Designing a nanobody against flagellar protein FliT

The target is flagellar protein FliT from Bacillaceae: MTKYTAIYKGTQELHAHLSKPMPTDDTRDTYIETVTDMLAAREELLVGVEPPSNDDEEVVAKEIVEMNKVIQMKLKIFQGIIQQDINKLKHRKKSGQKYENPYDGPTTDGIFFDSKK

The starting nanobody, numbered sequentially rather than by an antibody scheme, is: EVQLVESGGGVVQPGRSLRLSCAASGFTISSYAMHWVRQAPGKGLEWIGWIKSGGSTDYNPSLKSLVTISRDDSTNTLYLQMNSLRAEDTAIYYCARGVMLGLYPLLLDWGKGTLVTVSS

The predicted pose of the binder on its target:
Amino acid sequence: MTKYTAIYKGTQELHAHLSKPMPTDDTRDTYIETVTDMLAAREELLVGVEPPSNDDEEVVAKEIVEMNKVIQMKLKIFQGIIQQDINKLKHRKKSGQKYENPYDGPTTDGIFFDSKK
Amino acid sequence: EVQLVESGGGVVQPGRSLRLSCAASGFTISSYAMHWVRQAPGKGLEWIGWIKSGGSTDYNPSLKSLVTISRDDSTNTLYLQMNSLRAEDTAIYYCARGVMLGLYPLLLDWGKGTLVTVSS
Repeated sequence: MTKYTAIYKGTQELHAHLSKPMPTDDTRDTYIETVTDMLAAREELLVGVEPPSNDDEEVVAKEIVEMNKVIQMKLKIFQGIIQQDINKLKHRKKSGQKYENPYDGPTTDGIFFDSKK
Repeated sequence: EVQLVESGGGVVQPGRSLRLSCAASGFTISSYAMHWVRQAPGKGLEWIGWIKSGGSTDYNPSLKSLVTISRDDSTNTLYLQMNSLRAEDTAIYYCARGVMLGLYPLLLDWGKGTLVTVSS
């Protein structure tokens, strides 16, 4: 029982955190680090997770999956922003030559789970 | 950085077979459960099946006779073999790293997908 409750709480916290806009100031690195920590913590909880053993856990599992749709959409947007920052760091490490093109901006390439009721 | 890149899609005639590939980077594919899912036009995601880290597989019962999931650990690549393709198999096919919560796939990372069109 505690596994599903813990996964739900971790998913809910991650969902709530990602509902805040990504900062544009010097707090952005902290925001991203928090996302990374929450993702890692949730992955640890998922190790060896068993199927729902009762109706309450089934409802929780469905809610986790629904929140995860929103999480994945926002992570794809953030991944695009982060990739731009990584590209800037790579250019700086390569002596700052001006000849490289920027990568595309943030993309949303996931599919919504629109069939869920 | 985790990346999943699907390939092998295209236009194929009904009755033919097709093998899709998913190149993974940023993690070792054999250390995770890997999934194939698809989305037909105007429909939600449909889970196809998965392969566990130990190599055992499980499939959507409605697709079990038509599909086979396999993995090549030396190239870090996941495969989906589809046989006897029908028009209703037209969809975008995605590979994903994730887990199953009973009947509900929780997808943690997934690619942009590869389009399969089954058309005469």

All structures and binding outcomes here are computational estimates, and none has been measured.

The first variant carries Tyr104Leu in the binder's CDR3 loop, where the tyrosine hydrogen-bonds to target Glu58 and lies against both that residue and Lys62. Predicted binding is far weaker than for the baseline, meaning the best design so far, which stays in place until a variant outranks it. The model finds no reliable bound arrangement. Leucine has neither the hydroxyl nor the flat ring of tyrosine, and either loss could matter.

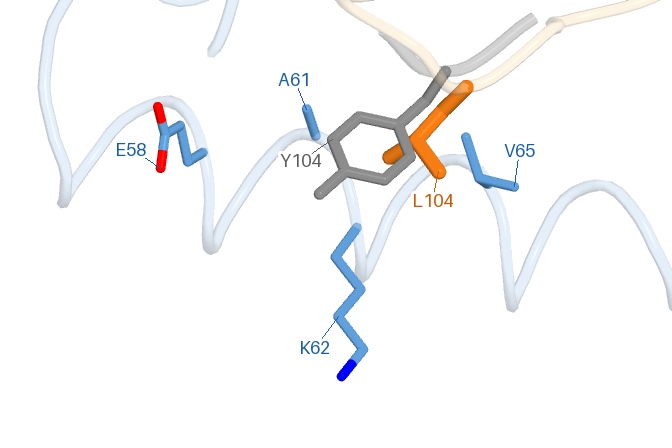
Tyr104Leu near target Glu58 and Lys62, with the old side chain gray, the new one orange and target residues blue. Each close-up shows one of several predicted models, with close polar atoms joined by dashes; only those that persist from model to model count as bonds in the text.

Leu106Tyr changes a CDR3 leucine that nestles among Leu46, Ile64, Val65 and Asn68 on the target's helices. The variant ranks far worse, and its position on the target is uncertain. This site is mostly aliphatic, so a long, rigid ring with a polar tip probably fits it poorly.

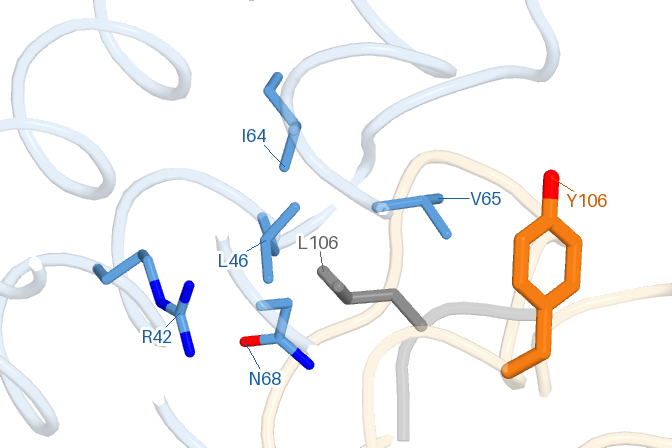
Leu106Tyr among target Leu46, Ile64, Val65 and Asn68.

The next variant combines Tyr32Trp in CDR1 with Leu101Phe in CDR3. Binder Tyr32 only grazes target Glu43, whereas Leu101 sits against target Tyr4, Val49, Ala61 and Ile64. The pair is predicted to be strongly deleterious, and no dependable complex emerges. Phenylalanine may crowd the hydrophobic patch that holds the leucine, but its effect cannot be separated from that of the tryptophan.

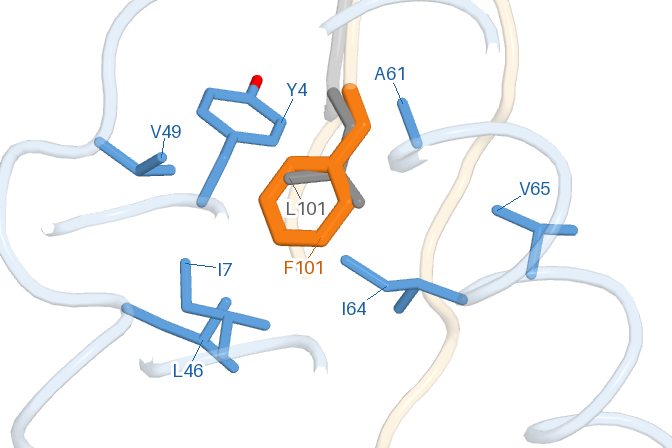
Leu101Phe laid onto the baseline pose, with target Tyr4, Val49, Ala61 and Ile64.

Leu108Trp enlarges a CDR3 residue whose side chain rests on target Glu43 and Leu46 while its backbone hydrogen-bonds to Gln72. Predicted affinity is much lower. There is no trustworthy structure to inspect, but an indole too bulky for this spot could displace the loop and disturb the backbone bond as well.

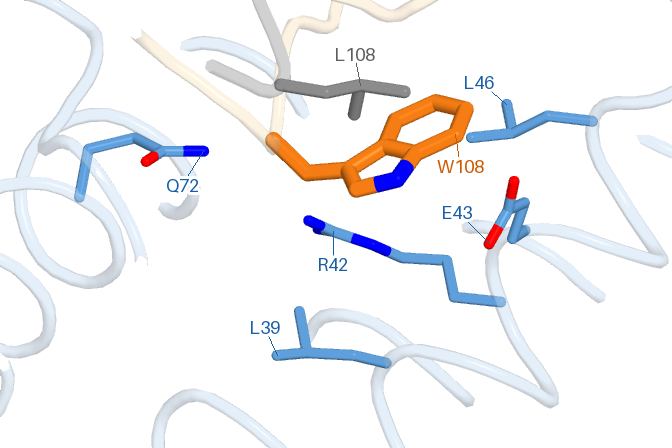
Leu108Trp beside target Glu43, Leu46 and Gln72.

Gly102Tyr adds a side chain where CDR3 brushes past target Tyr4, Pro51 and Pro52. This variant ranks far below the baseline and cannot be placed with confidence. Glycine takes little room and allows backbone angles that other residues resist, so it may matter to the loop even while making little contact.

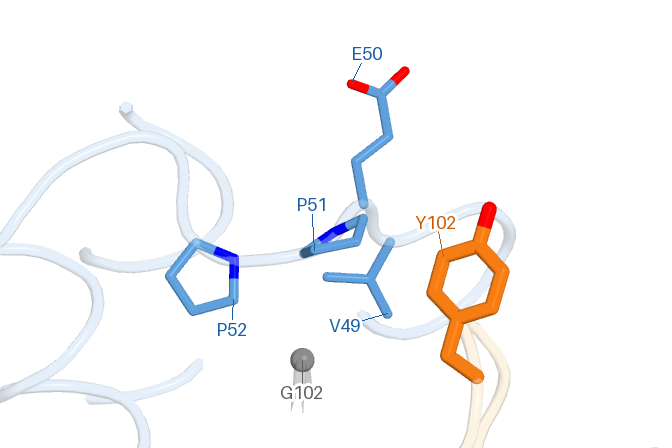
Gly102Tyr laid onto the baseline pose, near target Val49, Glu50, Pro51 and Pro52.

Tyr104Phe keeps the binder's ring against target Glu58 and Lys62 but removes the hydroxyl, the natural donor for the hydrogen bond to Glu58. Predicted binding is much weaker, with no convincing pose. Since the two side chains differ only by that hydroxyl, the likely lesson is that aromatic packing alone is insufficient at this charged stretch of helix.

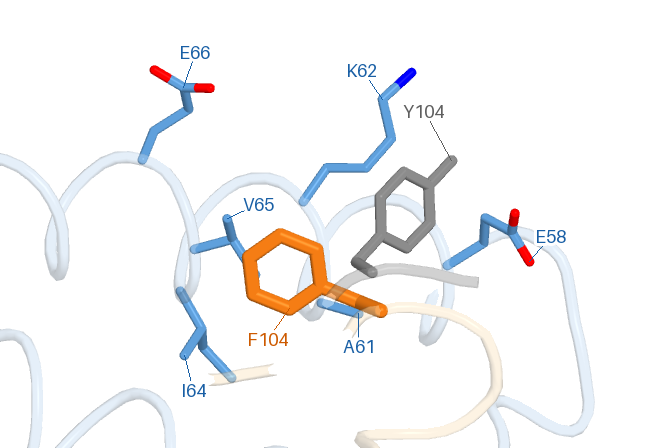
Tyr104Phe laid onto the baseline pose, beside target Glu58 and Lys62.

Tyr104Asp and Leu106Phe come together, replacing the tyrosine at target Glu58 and Lys62 and the leucine at target Leu46, Ile64, Val65 and Asn68. The double mutant ranks far worse, and its contacts cannot be assigned. Aspartate could repel Glu58, and phenylalanine could fit as poorly as tyrosine seems to at position 106. Either might be enough.

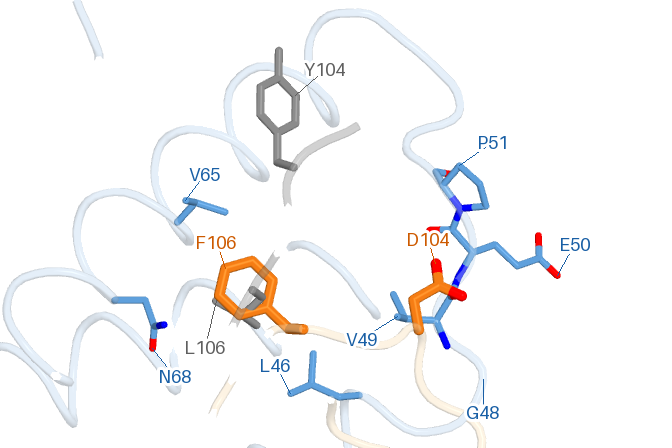
Tyr104Asp and Leu106Phe laid onto the baseline pose, with target Leu46, Val49, Val65 and Asn68.

Leu106Val puts a smaller aliphatic residue in place of the leucine that meets target Leu46, Ile64, Val65 and Asn68. The mutation is predicted to be highly deleterious and leaves the binding mode unresolved. Valine is shorter and branches closer to the backbone, so it may fall short of these partners. Taken with the aromatic replacements, this suggests that the site selects for shape as well as hydrophobicity.

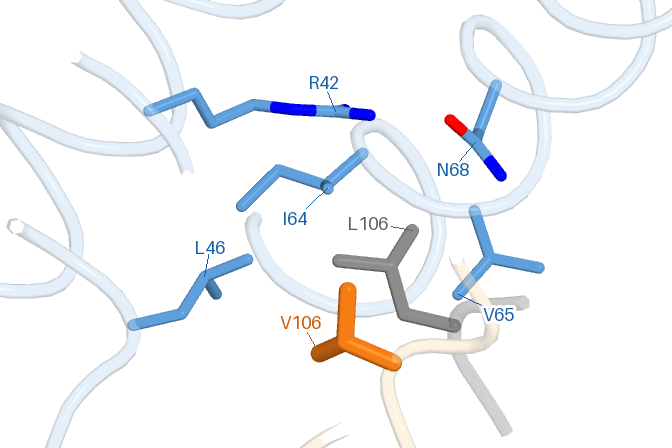
Leu106Val laid onto the baseline pose, among target Leu46, Ile64, Val65 and Asn68.

Tyr104Glu places a carboxylate where the binder's tyrosine bonds to target Glu58 and leans on Lys62. Predicted affinity is far lower, and the model settles on no reliable complex. Glutamate might in principle pair with the lysine, but in its charged form it cannot donate a hydrogen bond to Glu58 and would repel it. Every replacement tried here lacks a donor held at the end of a ring, which may be their common weakness.

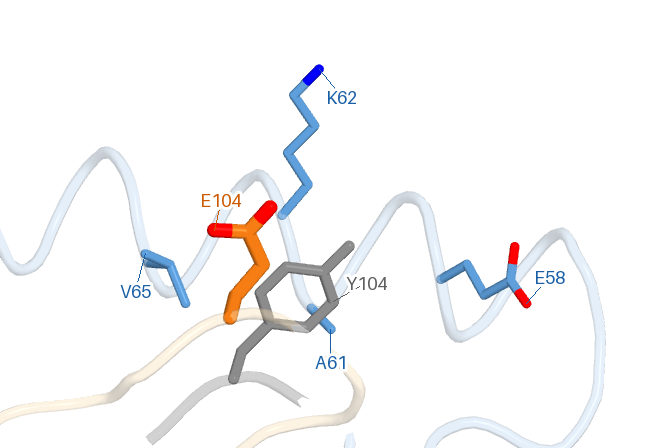
Tyr104Glu beside target Glu58, Ala61, Lys62 and Val65.

Leu103Glu introduces a charge at a CDR3 position with no persistent target contact. The variant ranks better and becomes the baseline. The glutamate finds no steady partner either, but the pose shifts: binder Val99 loses its packing against target Leu46, and binder Tyr104 its packing against Glu58. These contacts do not explain the gain. One possibility is that a polar residue suits an exposed loop position better than leucine does.

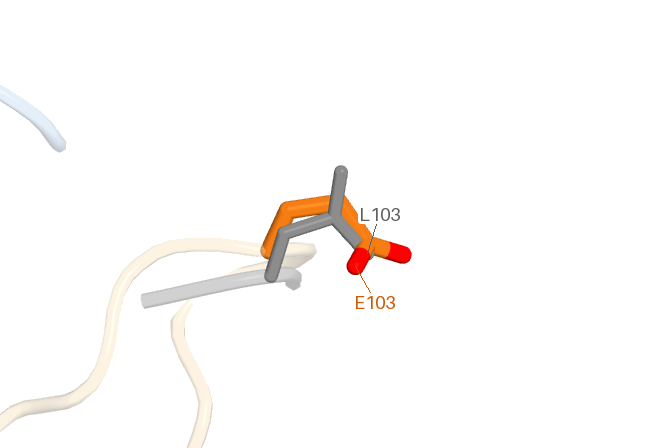
Leu103Glu, with no target residue close enough to be drawn.

With Glu103 carried forward, Val99Leu lengthens a CDR3 side chain that now only skims target Leu46 and Val49. Predicted binding is far weaker than for the new baseline. No credible pose results, so the cause is uncertain, though the compact, beta-branched valine may help to shape the loop in a way that leucine cannot.

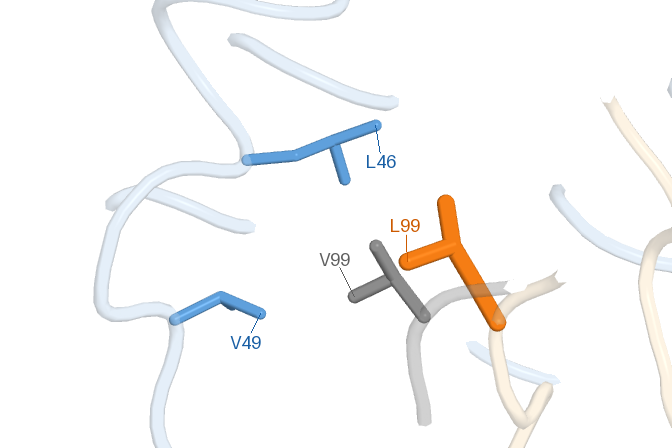
Val99Leu laid onto the baseline pose, near target Leu46 and Val49.

Pro105Asp and Asp109Tyr are made together in CDR3. The proline lightly touches target Val65, and the aspartate lies near the like charge of target Glu43. The combination is predicted to be strongly deleterious and yields no well-defined complex. Removing proline could loosen the loop while putting a charge near a hydrophobic residue, but this variant alone cannot show which mutation is responsible.

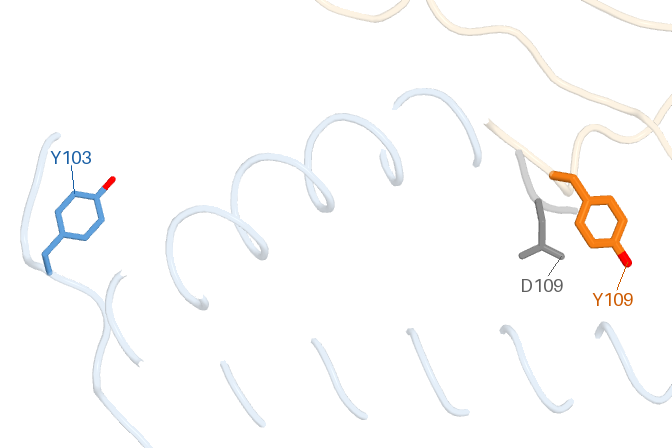
Asp109Tyr from the double mutant, with target Tyr103.

Asp109Tyr is then made alone, again replacing the binder carboxylate near target Glu43. Predicted affinity is higher, and the mutation joins Glu103 in the baseline. The tyrosine hydrogen-bonds to Glu43, and in a shifted pose binder Val99 gains packing against target Leu46 and binder Leu108 against Glu43. Exchanging a repulsion for a hydrogen bond is the likely benefit. The comparison also points to Pro105Asp as the damaging part of the preceding pair.

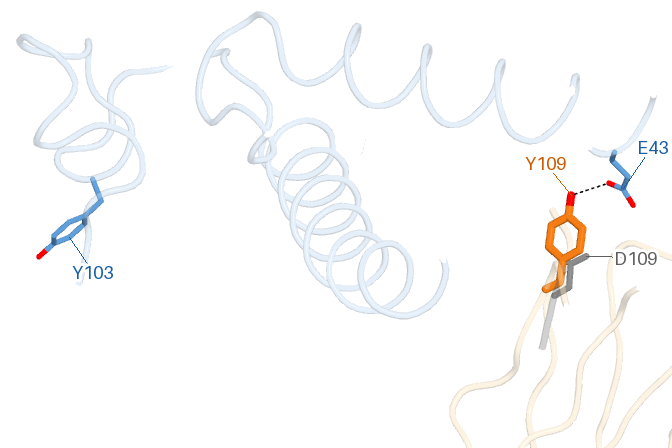
Asp109Tyr with target Glu43 and Tyr103.

The next variant pairs Lys52Ser in CDR2 with Arg97Lys in CDR3. Binder Lys52 has no lasting contact with the target, while Arg97 forms a salt bridge with target Glu43. It ranks worse than the baseline. Ser52 likewise has no steady partner and Lys97 keeps the salt bridge, but the pose moves and binder Leu108 no longer packs against Glu43. That loss may contribute, though either mutation could be behind it.

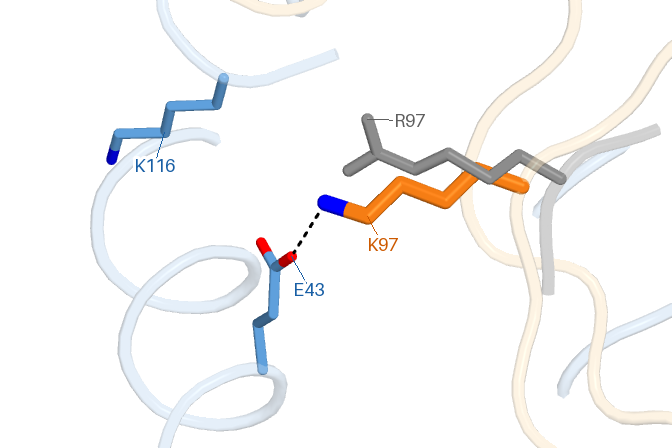
Arg97Lys from the double mutant, with target Glu43 and Lys116.

Leu101Ile and Leu107Gln both alter CDR3. Leu101 occupies the patch formed by target Tyr4, Val49, Ala61 and Ile64, and the backbone of Leu107 hydrogen-bonds to target Asn68 and Gln72. Together they make predicted binding much weaker, and the binder has no dependable placement. Isoleucine's different branching may spoil the fit, or glutamine may unsettle the loop; the two effects are not separated.

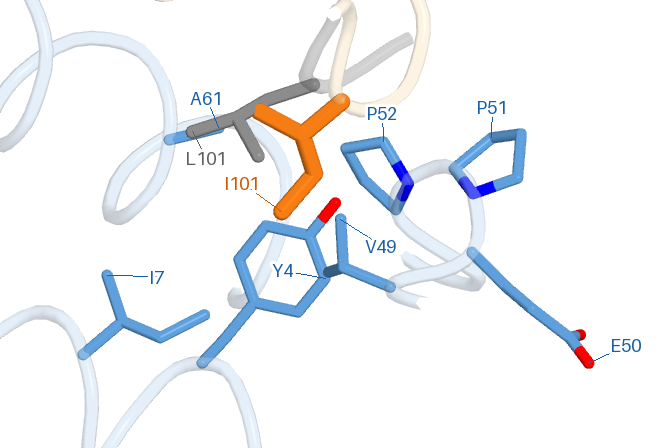
Leu101Ile laid onto the baseline pose, near target Tyr4, Val49 and Ala61.

Arg97Lys on its own changes only the binder's salt-bridge partner for target Glu43. It is predicted to be deleterious. The bridge persists, so the contacts offer no direct explanation, but arginine's longer reach and broad guanidinium group may give better hydrogen-bond geometry. Lys52Ser is therefore not needed to account for a drop in the earlier pair.

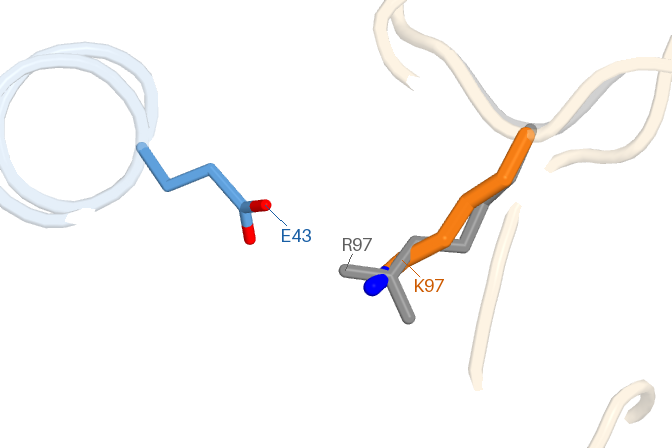
Arg97Lys with target Glu43.

Gly102Met puts a flexible side chain on the binder glycine that passes close to target Tyr4, Pro51 and Pro52. The variant ranks far worse, without a reliable bound structure. Pliable methionine fares much as rigid tyrosine does, which supports the inference that this position needs glycine's small size or backbone freedom.

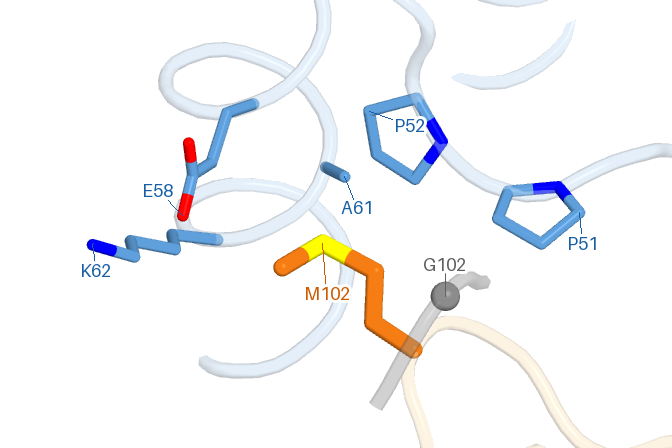
Gly102Met near target Pro51, Pro52 and Glu58.

Gly102Asp is combined with Leu108Met. The glycine makes only glancing contact with target Tyr4, Pro51 and Pro52, while the leucine lies against target Glu43 and Leu46 and bonds through its backbone to Gln72. Predicted affinity is much lower, and no new contacts can be trusted. Losing glycine could suffice, given the other mutations at 102, so little can be concluded about methionine at 108.

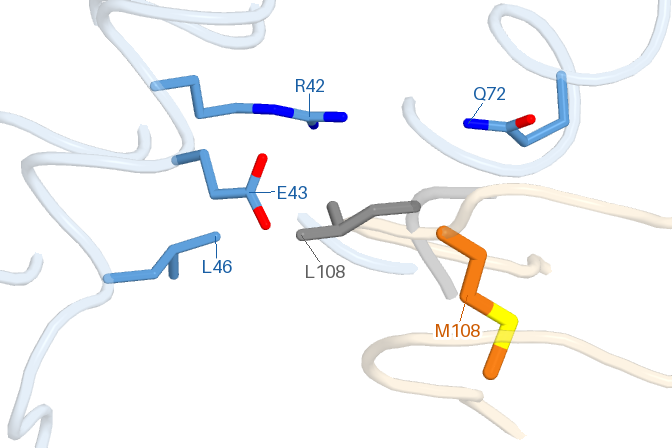
Leu108Met laid onto the baseline pose, beside target Glu43, Leu46 and Gln72.

Ala33Gly in CDR1 is combined with Leu107Ile in CDR3. The alanine has no regular target contact, and the leucine's backbone hydrogen-bonds to target Asn68 and Gln72. The pair is predicted to be beneficial, and both mutations are kept. Gly33 makes no steady contact, and Ile107 retains only the bond to Asn68. The pose shifts, however, and the framework gains packing: binder Val37 against target Phe113, and binder Leu45 against target Pro106 and Gly110. This added packing may explain the gain, but neither mutation can be credited alone.

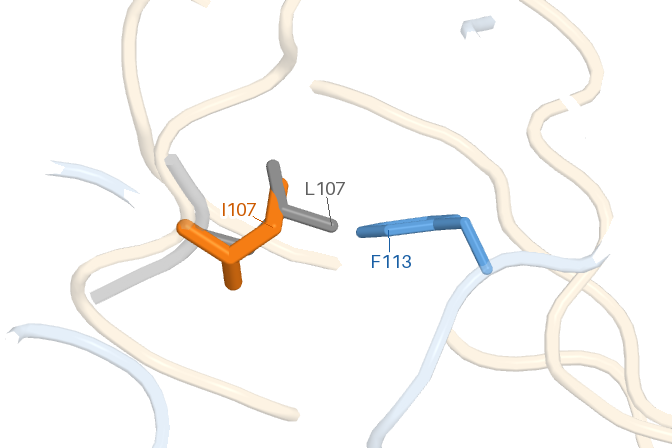
Leu107Ile with target Phe113, the old binder laid onto the new pose.

The best design overall carries Ala33Gly, Leu103Glu, Leu107Ile and Asp109Tyr. It ranks far better than the start, and its interface is predicted with moderate confidence. Its sequence is: EVQLVESGGGVVQPGRSLRLSCAASGFTISSYGMHWVRQAPGKGLEWIGWIKSGGSTDYNPSLKSLVTISRDDSTNTLYLQMNSLRAEDTAIYYCARGVMLGEYPLILYWGKGTLVTVSS

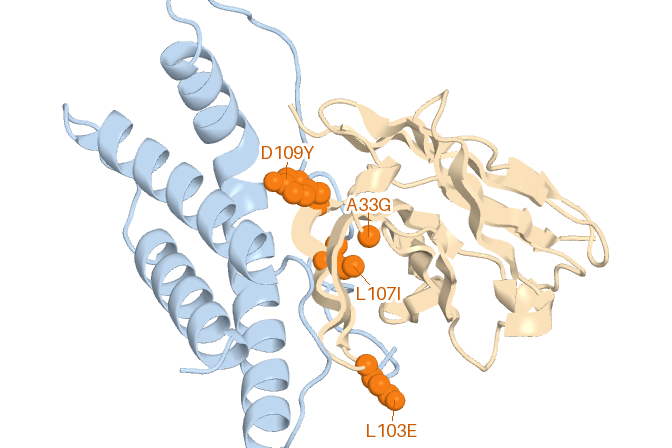
The final complex, with the target pale blue, the binder pale orange and side chains that differ from the start as orange spheres.

Against this target, the predictions favor a CDR3 that lays closely fitted aliphatic side chains on the helices. Binder Leu101 covers target Tyr4, Val49, Ala61 and Ile64; binder Leu106 covers Leu46, Ile64, Val65 and Asn68; and binder Val99 and Leu108 also meet Leu46. The target's glutamates appear to prefer particular partners, tyrosine at binder position 104 for Glu58 and arginine at 97 for Glu43. Binder Gly102 and probably Pro105 are worth keeping, perhaps for loop shape, while position 107 offers its backbone to target Asn68 and is favored as isoleucine when paired with Gly33.

Tyrosine is preferred to aspartate at binder position 109, although in the final model it rests against target Tyr103 rather than bonding to Glu43, so relief of repulsion may be the more lasting benefit. Glutamate is preferred to leucine at binder position 103, where it ends up against target Lys117.

The framework, untested by mutation, holds a long target loop in the final model. Binder Val37, Leu45 and Trp47, joined by Pro105 from CDR3, gather around target Phe113, and binder Tyr94 and Trp110 lie against target Gly105 and Pro106. Binder Leu45 also makes backbone hydrogen bonds with target Phe112 and Asp114, and Asp58 in CDR2 forms a salt bridge with target Lys117.

The predictions disfavor aromatic bulk at binder positions 106 and 108, a shorter side chain at 106, a longer one at 99, lysine at 97, a side chain at 102 and loss of the tyrosine hydroxyl at 104. Replacing Leu101 also looks risky, though that evidence comes only from double mutants. They favor preserving the shape of the hydrophobic contacts and offering the target's glutamates hydrogen-bond donors rather than like charges.